Designing an antibody Fv against a Gluconobacter Mor domain protein

The target is a Mor transcription activator domain-containing protein from Gluconobacter: MAAVPESLACLLDSVDEDIVLAFIEGTQGQRISVPKQAEGSRLAAVYGLEIARALCRAWGGDKYVVPSCRWWRAKKYADKGLPVSDIAGRLGITRGSTYELLNRSGATLSSSRRQWQDDRQTSLF

The starting Fv, numbered sequentially along each chain, is: VH: EVQLVESGGGVVQPGRSLRLSCAASEFTFSDYAMHWVRQAPGKGLEWVALITYDGSQKYYADSVKGRFTISRDNSKNTLYLQMNSLRAEDTAVYYCARDAFTLFNPIGGLDVWGQGTTVTVSS VL: EIVMTQSPAFMSATPGDKVNISCKASQDIQDMLNWYQQKPGEAAIFIIQEATTLLPGISPRFSGSGYGTDFTLTINNIESEDAAYYFCLQEYLLPLTFGGGTKVEIK

The predicted pose of the binder on its target:
């Protein structure tokens, strides 16, 4: 929470991480007009009421830019056990940049990061 | 080019049923929410129904709720409107329309329309 | 449900005129108002997105303005091919609702 931007934190405060991840994967970088009311909205019809309520609460009446937050997404993909090449593909960046993001994602990924560095560091850096 | 083609219109008596189809081509149909919109002779457009990309949610105008059912078959790239208990006021040209508001495009608009199919409900 | 009041219902214009079409919403819809053109016997064409954004392929003679409840479609230097039925559509809340339409004829 403290390590993520407000544009992501507002979703994570009340919405399941897998739902938030799917939303960001589909819309990152897009600018969304957020209605003041979630119920009956087009946002709710497409993204579900949980996402719509979170956006309307934090951004109602405003424009919302969906965050990319590649380090957070990289962390989620690594936690799911995806190989680094798949993570890089999903993020649209190089494997080297993916290793940098995983390294920066902190202690929750230290076993992933340590295993990654132990097993693959010499081949990539 | 992206295309929507409606079919199944015709002349029917009040109280009868019709099923409209809308065939989609040249885009990934399963990514898009879909709508039915109608226009009575000499009148403005009226939104009829919406179905989400996976069919999990359906929404209707009050004028048709309980009588019409929107559905889709993503394996056949086809949208449907089952119209039951038809009334004279349901007489219109029926259009299917693609919703630009998708999981991949959060800015709305009915960006692709079909040519329409005519439904006439008359004694 | 949100009522869209469109005016005028009909107008006649001369080539070269500037034409304004009004849509008023019964409540604040922010900028979630789209404009469409429909020629007789044809499917509607999306011309203005979110009150002001001109769609690709649409003549720059068209423009949109407004926010909240009052919206205007403007056609500058109107041409004979612009004779059509014009509609606004609000996408703020379901059910989606259209304005009553404006028939534009060119003398």
């Amino acid at each position: 929470m403290a390590a993520v931007p407000e544009s992501l934190a507002c979703l994570l405060d009340s919405v399941d991480e897998d739902i938030v991840l799917a939303f960001i994967e589909g819309t990152q970088g897009q600018r969304i007009s957020v209605p003041k009311q979630a119920e009956g909205s087009r946002l709710a019809a497409v993204y579900g009421l949980e996402i719509a309520r979170a956006l309307c609460r934090a951004w109602g009446g405003d424009k919302y830019v969906v965050p990319s937050c590649r380090w957070w997404r990289a962390k989620k993909y690594a936690d799911k056990g995806l190989p680094v090449s798949d993570i890089a593909g999903r993020l649209g960046i190089t494997r080297g940049s993916t290793y940098e993001l995983l390294n920066r994602s902190g202690a929750t990924l230290s076993s992933s990061r340590r295993q990654w560095q132990d097993d693959r560091q010499t081949s990539l850096f | 080019e992206v295309q929507l083609v409606e079919s199944g219109g015709g002349v029917v008596q009040p109280g009868r049923s019709l099923r409209l189809s809308c065939a989609a081509s040249e885009f990934t149909f399963s990514d898009y929410a879909m709508h039915w919109v109608r226009q009575a002779p000499g009148k403005g457009l009226e939104w009829v129904a919406l179905i989400t990309y996976d069919g999990s949610q359906k929404y209707y105008a009050d004028s048709v709720k309980g009588r019409f059912t929107i559905s889709r078959d993503n394996s056949k790239n086809t949208l449907y409107l089952q119209m039951n208990s038809l009334r004279a006021e349901d007489t219109a040209v029926y259009y299917c329309a693609r919703d630009a508001f998708t999981l991949f495009n959060p800015i709305g608009g009915l960006d692709v329309w079909g040519q329409g199919t005519t439904v006439t409900v008359s004694s | 449900e949100i009522v869209m009041t469109q005016s005028p219902a009909f107008m006649s214009a001369t080539p070269g005129d500037k034409v304004n079409i009004s849509c008023k919403a019964s409540q604040d819809i922010q900028d979630m108002l789209n404009w469409y053109q429909q020629k007789p016997g044809e499917a509607a064409i999306f011309i203005i997105q979110e009150a002001t954004t001109l769609l690709p392929g649409i003549s720059p003679r068209f423009s949109g303005s407004g926010y909240g409840t009052d919206f205007t479609l403007t056609i500058n230097n109107i041409e004979s091919e612009d004779a059509a039925y014009y509609f606004c559509l609000q996408e703020y809340l379901l059910p989606l609702t259209f304005g009553g339409g404006t028939k534009v004829e060119i003398k």

All structures and binding effects described here are computed predictions, not laboratory measurements.

Round 1 makes the change H:F104K in CDR-H3, and predicted affinity falls. (H: and L: mark the binder's heavy and light chains; residues without a prefix are the target's.) H:Phe104 rests against the target's helical Gly26, whereas the lysine variant cannot be placed with confidence. Glycine leaves the helix backbone exposed, and that surface probably suits a nonpolar neighbour better than a flexible, charged one. The starting design remains the parent.

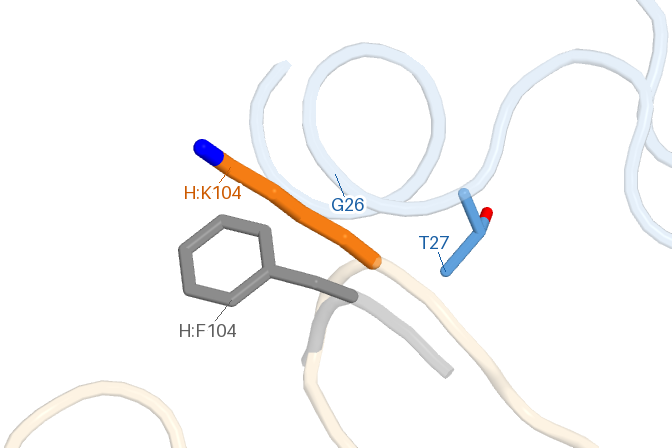
H:F104K beside target Gly26 and Thr27, with the old side chain in gray, the new one in orange and the target residues in blue. These views use one predicted model apiece and draw its polar contacts as dashes; some don't hold up in repeat predictions, and the text doesn't count them.

Round 2 tries H:T52F in CDR-H2, which is strongly disfavored by the calculation. H:Thr52 only grazes Ala45 on a target helix, and with phenylalanine there is no reliable model of the complex. The ring may be too large for the space, although the uncertain structure cannot establish a clash. Threonine stays.

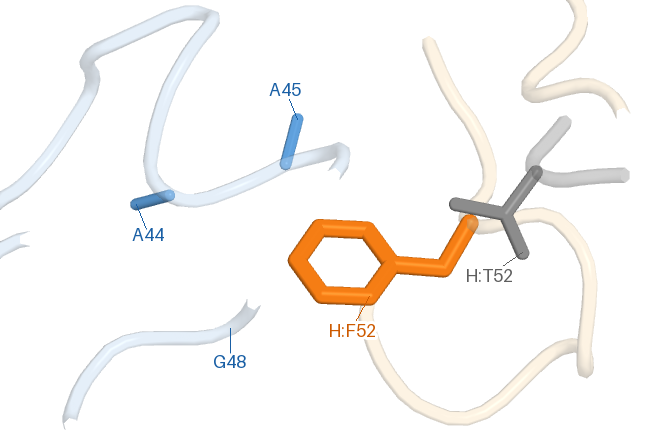
H:T52F with target Ala44, Ala45 and Gly48.

In round 3, H:D99E in CDR-H3 makes the modelled interaction weaker. H:Asp99 forms a salt bridge with Arg42, while the glutamate version has no well-defined binding position. Since both side chains are negative, the likely problem is reach: an extra methylene could carry the carboxylate out of line with the arginine. The change is dropped.

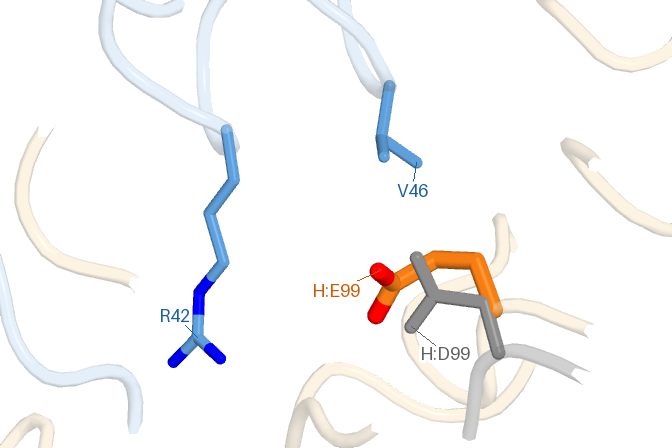
H:D99E with target Arg42 and Val46.

Round 4 combines H:Q57N in CDR-H2 with H:L103F in CDR-H3, and predicted affinity rises. H:Gln57 has no consistent target contact, and the shorter H:Asn57 just brushes Ala45. Where H:Leu103 lies against Tyr47, H:Phe103 spreads across Gly26, Val46 and Tyr47 and makes a backbone hydrogen bond to Tyr47. Meanwhile H:Thr102 gives up its own backbone bond to Tyr47, and L:Met32 loses contact with Val34. A broad ring spanning neighbouring helices is a plausible source of the gain, but the pair cannot be separated here. Both changes enter the parent.

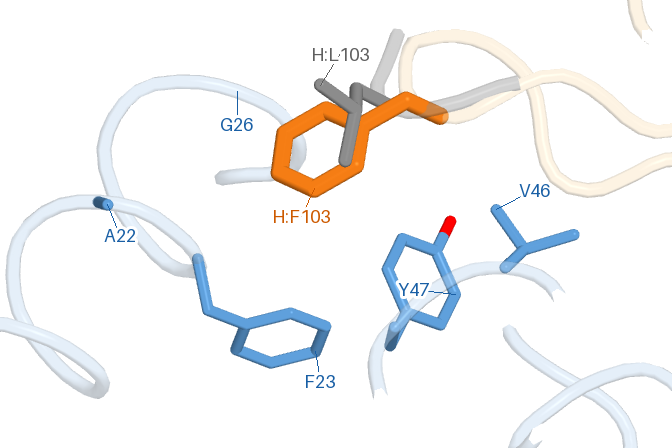
H:L103F with target Phe23, Gly26, Val46 and Tyr47.

Round 5 introduces H:T52V, and the result is superior by the score. Valine is about the size of threonine, with a methyl in place of the hydroxyl, and it turns a glancing contact with Ala45 into proper packing. Nearby, H:Asn57 gains a hydrogen bond to the Ala45 backbone. Farther off, L:Leu94 settles against Gly40, and L:Gln30 meets Gly61 while losing its bond to the Lys36 backbone. Taken with round 2, this suggests that the alanine suits a small nonpolar partner. Valine is carried forward.

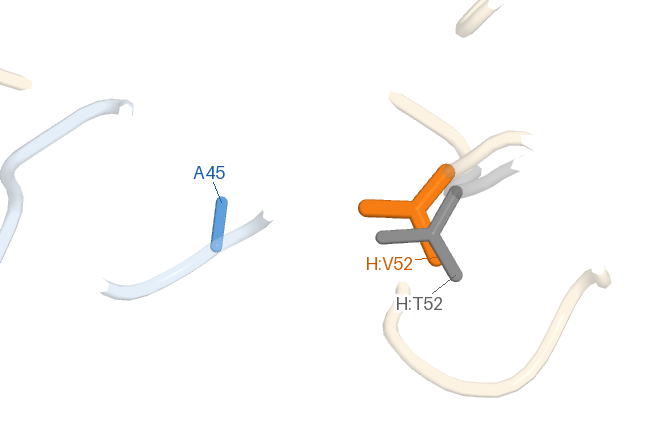
H:T52V next to target Ala45.

With L:L93F in CDR-L3, round 6 sees predicted affinity fall sharply. L:Leu93 fits along Gln37, Gly40 and Ser41 in a target loop, whereas the phenylalanine lies against Glu39 and Gly40. The bond from H:Asn57 to Ala45 disappears, although L:Asp28 gains a salt bridge with Lys36. A rigid ring may fit this loop poorly enough to shift the Fv, which would account for effects as far away as the heavy chain. The parent keeps leucine.

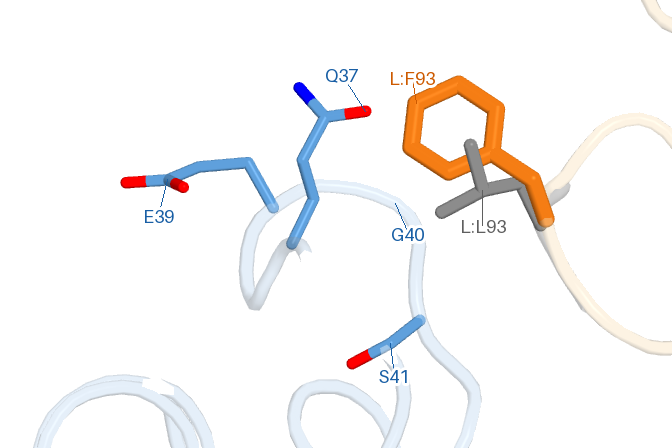
L:L93F with target Gln37, Glu39, Gly40 and Ser41.

Round 7 changes the adjacent residue with L:L94W, and the modelled interaction gets stronger. L:Leu94 touches Gly40 and shares a backbone-to-backbone hydrogen bond with it. Tryptophan preserves these contacts and extends over Arg42 and Ala45. In addition, L:Glu91 gains a backbone hydrogen bond to Arg42, and L:Asp28 forms a salt bridge with Lys36. The wide indole is well suited to lying against an arginine, and probably helps by covering more surface without disturbing the backbone pairing. This design becomes the parent.

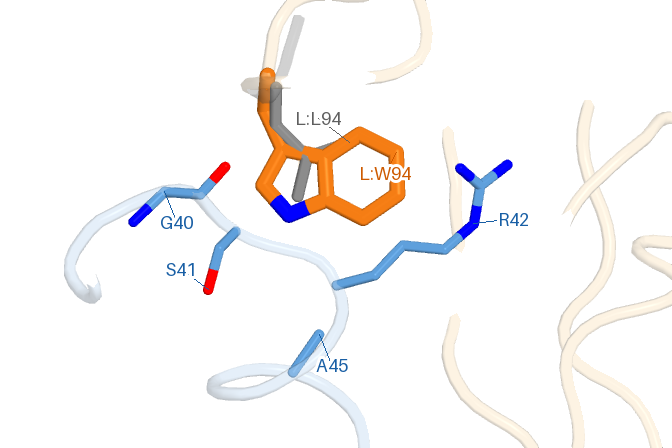
L:L94W with target Gly40, Ser41, Arg42 and Ala45.

Round 8 tests L:Y92E, also in CDR-L3, and is inferior by the score. L:Tyr92 sits against Pro35 and hydrogen bonds to the Lys36 backbone. Glutamate does both as well, so the local contacts do not explain the result. The visible loss is elsewhere, in the bond from L:Gln30 to the Val34 backbone, and an acid may also cover proline less well than a ring does. Tyrosine is retained.

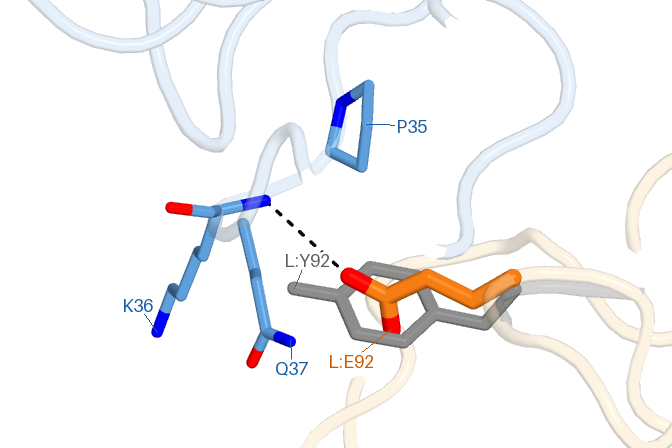
L:Y92E with target Pro35, Lys36 and Gln37.

In round 9, H:F103G is disfavored by the calculation. In the current parent, H:Phe103 covers Phe23, Gly26, Val46 and Tyr47 and keeps its backbone bond to Tyr47. Glycine merely skims Gly26, Thr27, Val46 and Tyr47. H:Thr102 recovers its backbone bond to Tyr47, while L:Leu93 comes away from Ser41. Having no side chain here probably leaves a gap and makes the loop more flexible. The change is not kept.

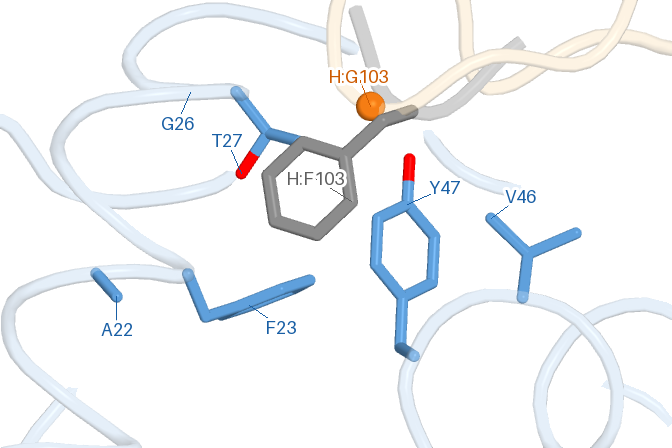
H:F103G with target Phe23, Gly26, Thr27, Val46 and Tyr47.

Round 10 tries L:Y92R, and predicted affinity falls. The tyrosine's packing on Pro35 and its bond to Lys36 give way to faint contacts along Pro35 to Gln37 and Gly40 to Arg42. L:Gln30 moves from Gly61 to Pro35 and Lys36, and L:Leu93 loses Ser41. Arginine seems to reach much of this loop without settling anywhere, perhaps partly because Lys36 and Arg42 share its charge. The parent is unchanged.

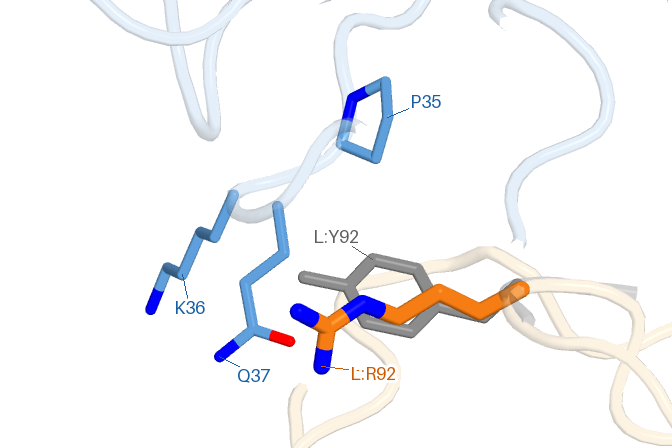
L:Y92R with target Pro35, Lys36 and Gln37.

Round 11 makes the change H:F104I, which leaves predicted affinity about the same. Isoleucine lies against Gly26 just as phenylalanine does, so an aromatic ring appears unnecessary for this contact. Set beside the lysine of round 1, the result points to nonpolar surface as the useful property. With no clear gain, the parent keeps H:Phe104.

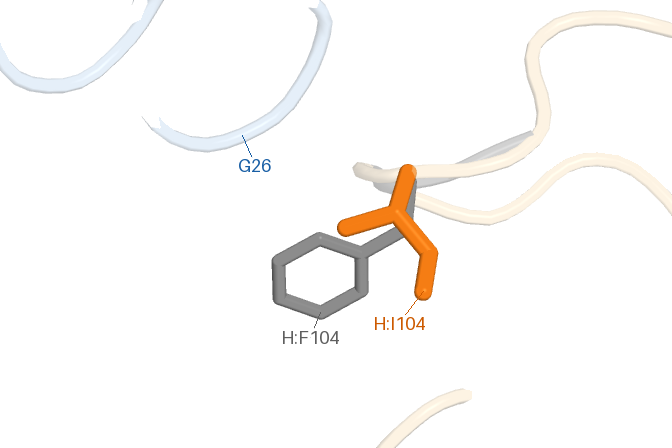
H:F104I next to target Gly26.

In round 12, H:F103R comes out roughly level by the score. The ring's packing and the backbone bond to Tyr47 are replaced by light contacts with Gly26, Thr27, Val46 and Tyr47. H:Thr102 bonds to Tyr47 again, L:Asp31 gains a hydrogen bond to Ser33, and L:Leu93 loses Ser41. This looks much like the glycine variant, so the contacts do not readily explain why arginine is tolerated. Its long side chain or the added bond to Ser33 may compensate. Phenylalanine stays.

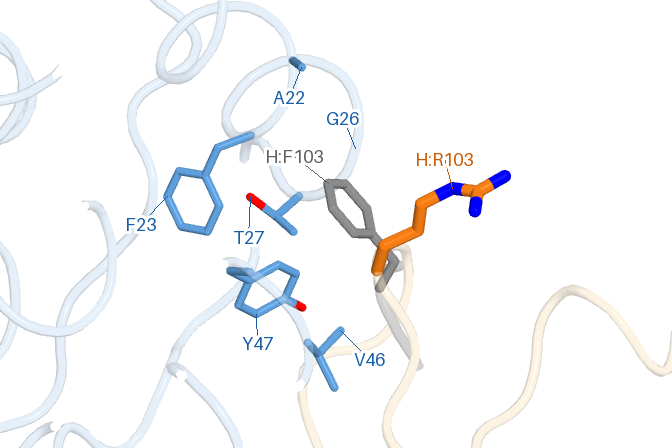
H:F103R with target Phe23, Gly26, Thr27, Val46 and Tyr47.

Round 13 moves to CDR-L1 with L:D31Q, and the modelled interaction is essentially unchanged. L:Asp31 forms a salt bridge with Lys63 on a target strand, whereas glutamine hydrogen bonds to Ser33. The bridge from L:Glu50 to Lys63 goes too. Charge pairs pay a price for shedding water, so these may contribute little overall, or the new bond may offset their loss. The aspartate remains in the parent.

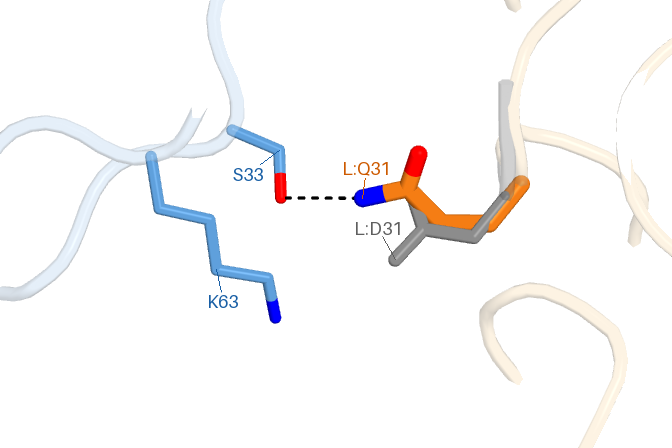
L:D31Q with target Ser33 and Lys63.

Round 14 tests L:L93R, which the calculation treats as about neutral. Leucine's packing along Gln37, Gly40 and Ser41 becomes a more polar arrangement, with arginine resting on Gly40 and hydrogen bonding to Gln37 and the Glu39 backbone. Unlike the phenylalanine of round 6, a flexible side chain can apparently follow this loop and trade packing for hydrogen bonds. The parent still carries leucine.

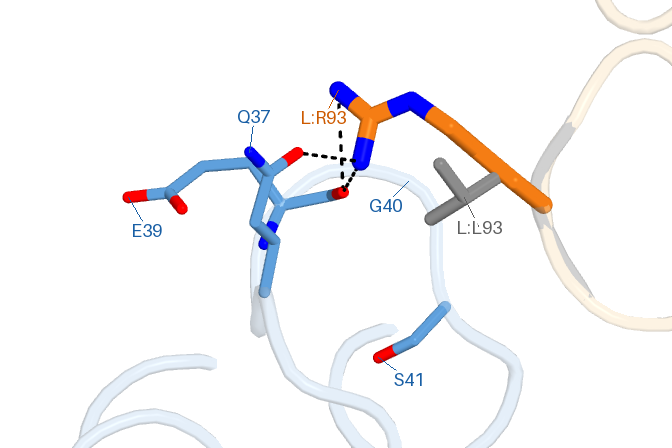
L:L93R with target Gln37, Glu39, Gly40 and Ser41.

Round 15 pairs H:F103W with H:P106L in CDR-H3, and the modelled interaction gets weaker. H:Trp103 keeps Gly26 and the backbone bond to Tyr47, but no longer packs against Phe23, Val46 or Tyr47. H:Pro106 nestles against Gln30, Ile32 and Tyr47, while leucine contacts Thr27, Ile32 and Tyr47 and makes a backbone bond to Gln30. L:Asp31 gains a bond to Ser33, but H:Phe104 leaves Gly26, L:Gln30 leaves Gly61 and L:Leu93 leaves Ser41. The larger ring, the loss of proline's rigidity or both may reshape the loop. Neither change can be blamed alone, and neither is kept.

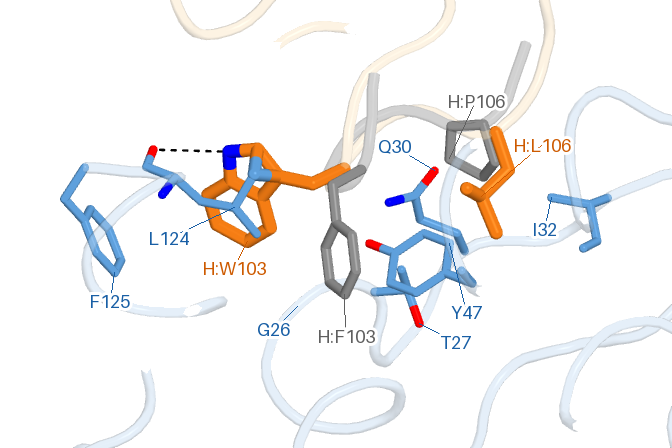
H:F103W and H:P106L with target Gly26, Thr27, Gln30, Ile32 and Tyr47.

In round 16, L:Y92F is inferior by the score. Phenylalanine still covers Pro35, but lacks the hydroxyl and loses the bond to the Lys36 backbone. L:Gln30 shifts from Gly61 to Pro35, and L:Leu93 loses Ser41. Since glutamate offers the bond without the ring and phenylalanine the ring without the bond, the position appears to benefit from having both. Tyrosine stays.

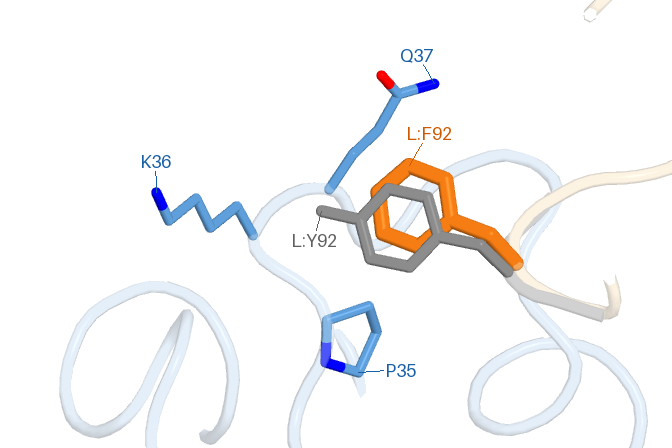
L:Y92F with target Pro35, Lys36 and Gln37.

Round 17 combines H:F101M in CDR-H3 with L:Y92W, and predicted affinity falls steeply. In the parent, H:Phe101 lies across Arg42, Leu43, Val46 and Tyr47, while L:Tyr92 holds Pro35 and the Lys36 backbone. The variant gives no trustworthy placement for either new residue. Methionine may cover the helix less well, and tryptophan may not reproduce tyrosine's geometry, but their separate effects are unknown. Both changes are discarded.

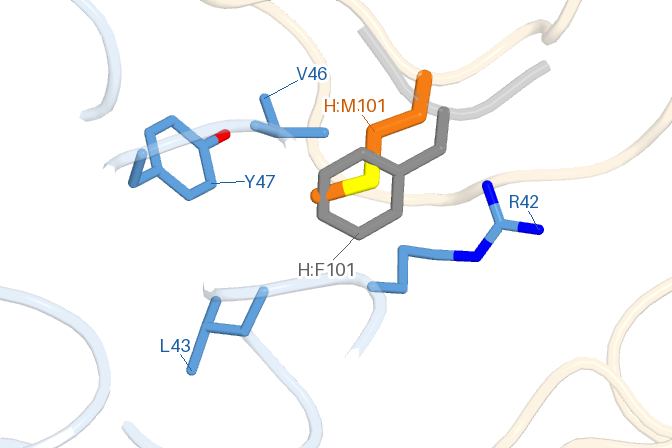
H:F101M with target Arg42, Leu43, Val46 and Tyr47.

The best design overall is the one from round 7, carrying H:T52V, H:Q57N, H:L103F and L:L94W. It is far superior to the start by the score, and its interface is predicted with confidence. Its sequence is: VH: EVQLVESGGGVVQPGRSLRLSCAASEFTFSDYAMHWVRQAPGKGLEWVALIVYDGSNKYYADSVKGRFTISRDNSKNTLYLQMNSLRAEDTAVYYCARDAFTFFNPIGGLDVWGQGTTVTVSS VL: EIVMTQSPAFMSATPGDKVNISCKASQDIQDMLNWYQQKPGEAAIFIIQEATTLLPGISPRFSGSGYGTDFTLTINNIESEDAAYYFCLQEYLWPLTFGGGTKVEIK

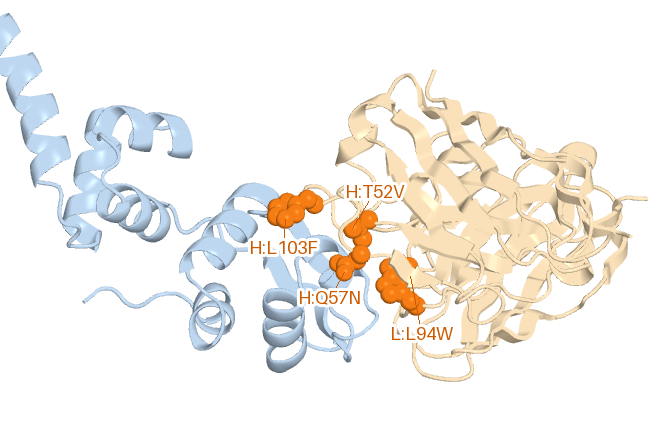
The whole final complex, with the target in pale blue, the binder in pale orange and the side chains that differ from the start as orange spheres.

The predictions favor a binder that covers the target helix from Arg42 to Tyr47 with well-fitted nonpolar side chains and meets Arg42 with acids. H:Asp99 and L:Glu91 supply the salt bridges, while H:Phe101 and L:Trp94 lay rings against the arginine and its neighbours. Ala45 suits the small H:Val52, with H:Tyr59 alongside and H:Asn57 bonding to its backbone. Around Tyr47 and Gly26, the favored arrangement uses H:Phe103, H:Pro106 and either phenylalanine or isoleucine at H:104.

Along the target loop from Pro35 to Ser41, the calculation prefers tyrosine at L:92 for both its ring and its hydroxyl, leucine or arginine at L:93, and tryptophan at L:94 with its backbone paired to Gly40. There is also some latitude at H:103 and L:31, where arginine and glutamine respectively leave predicted affinity about level.

The models argue against phenylalanine at H:52 or L:93, a longer acid at H:99, glycine at H:103, lysine at H:104 and a charged residue or phenylalanine at L:92. They also disfavor H:F103W with H:P106L, and H:F101M with L:Y92W, at least as pairs. Added bulk is favored where it appears to extend a fit already in place, as tryptophan does at L:94.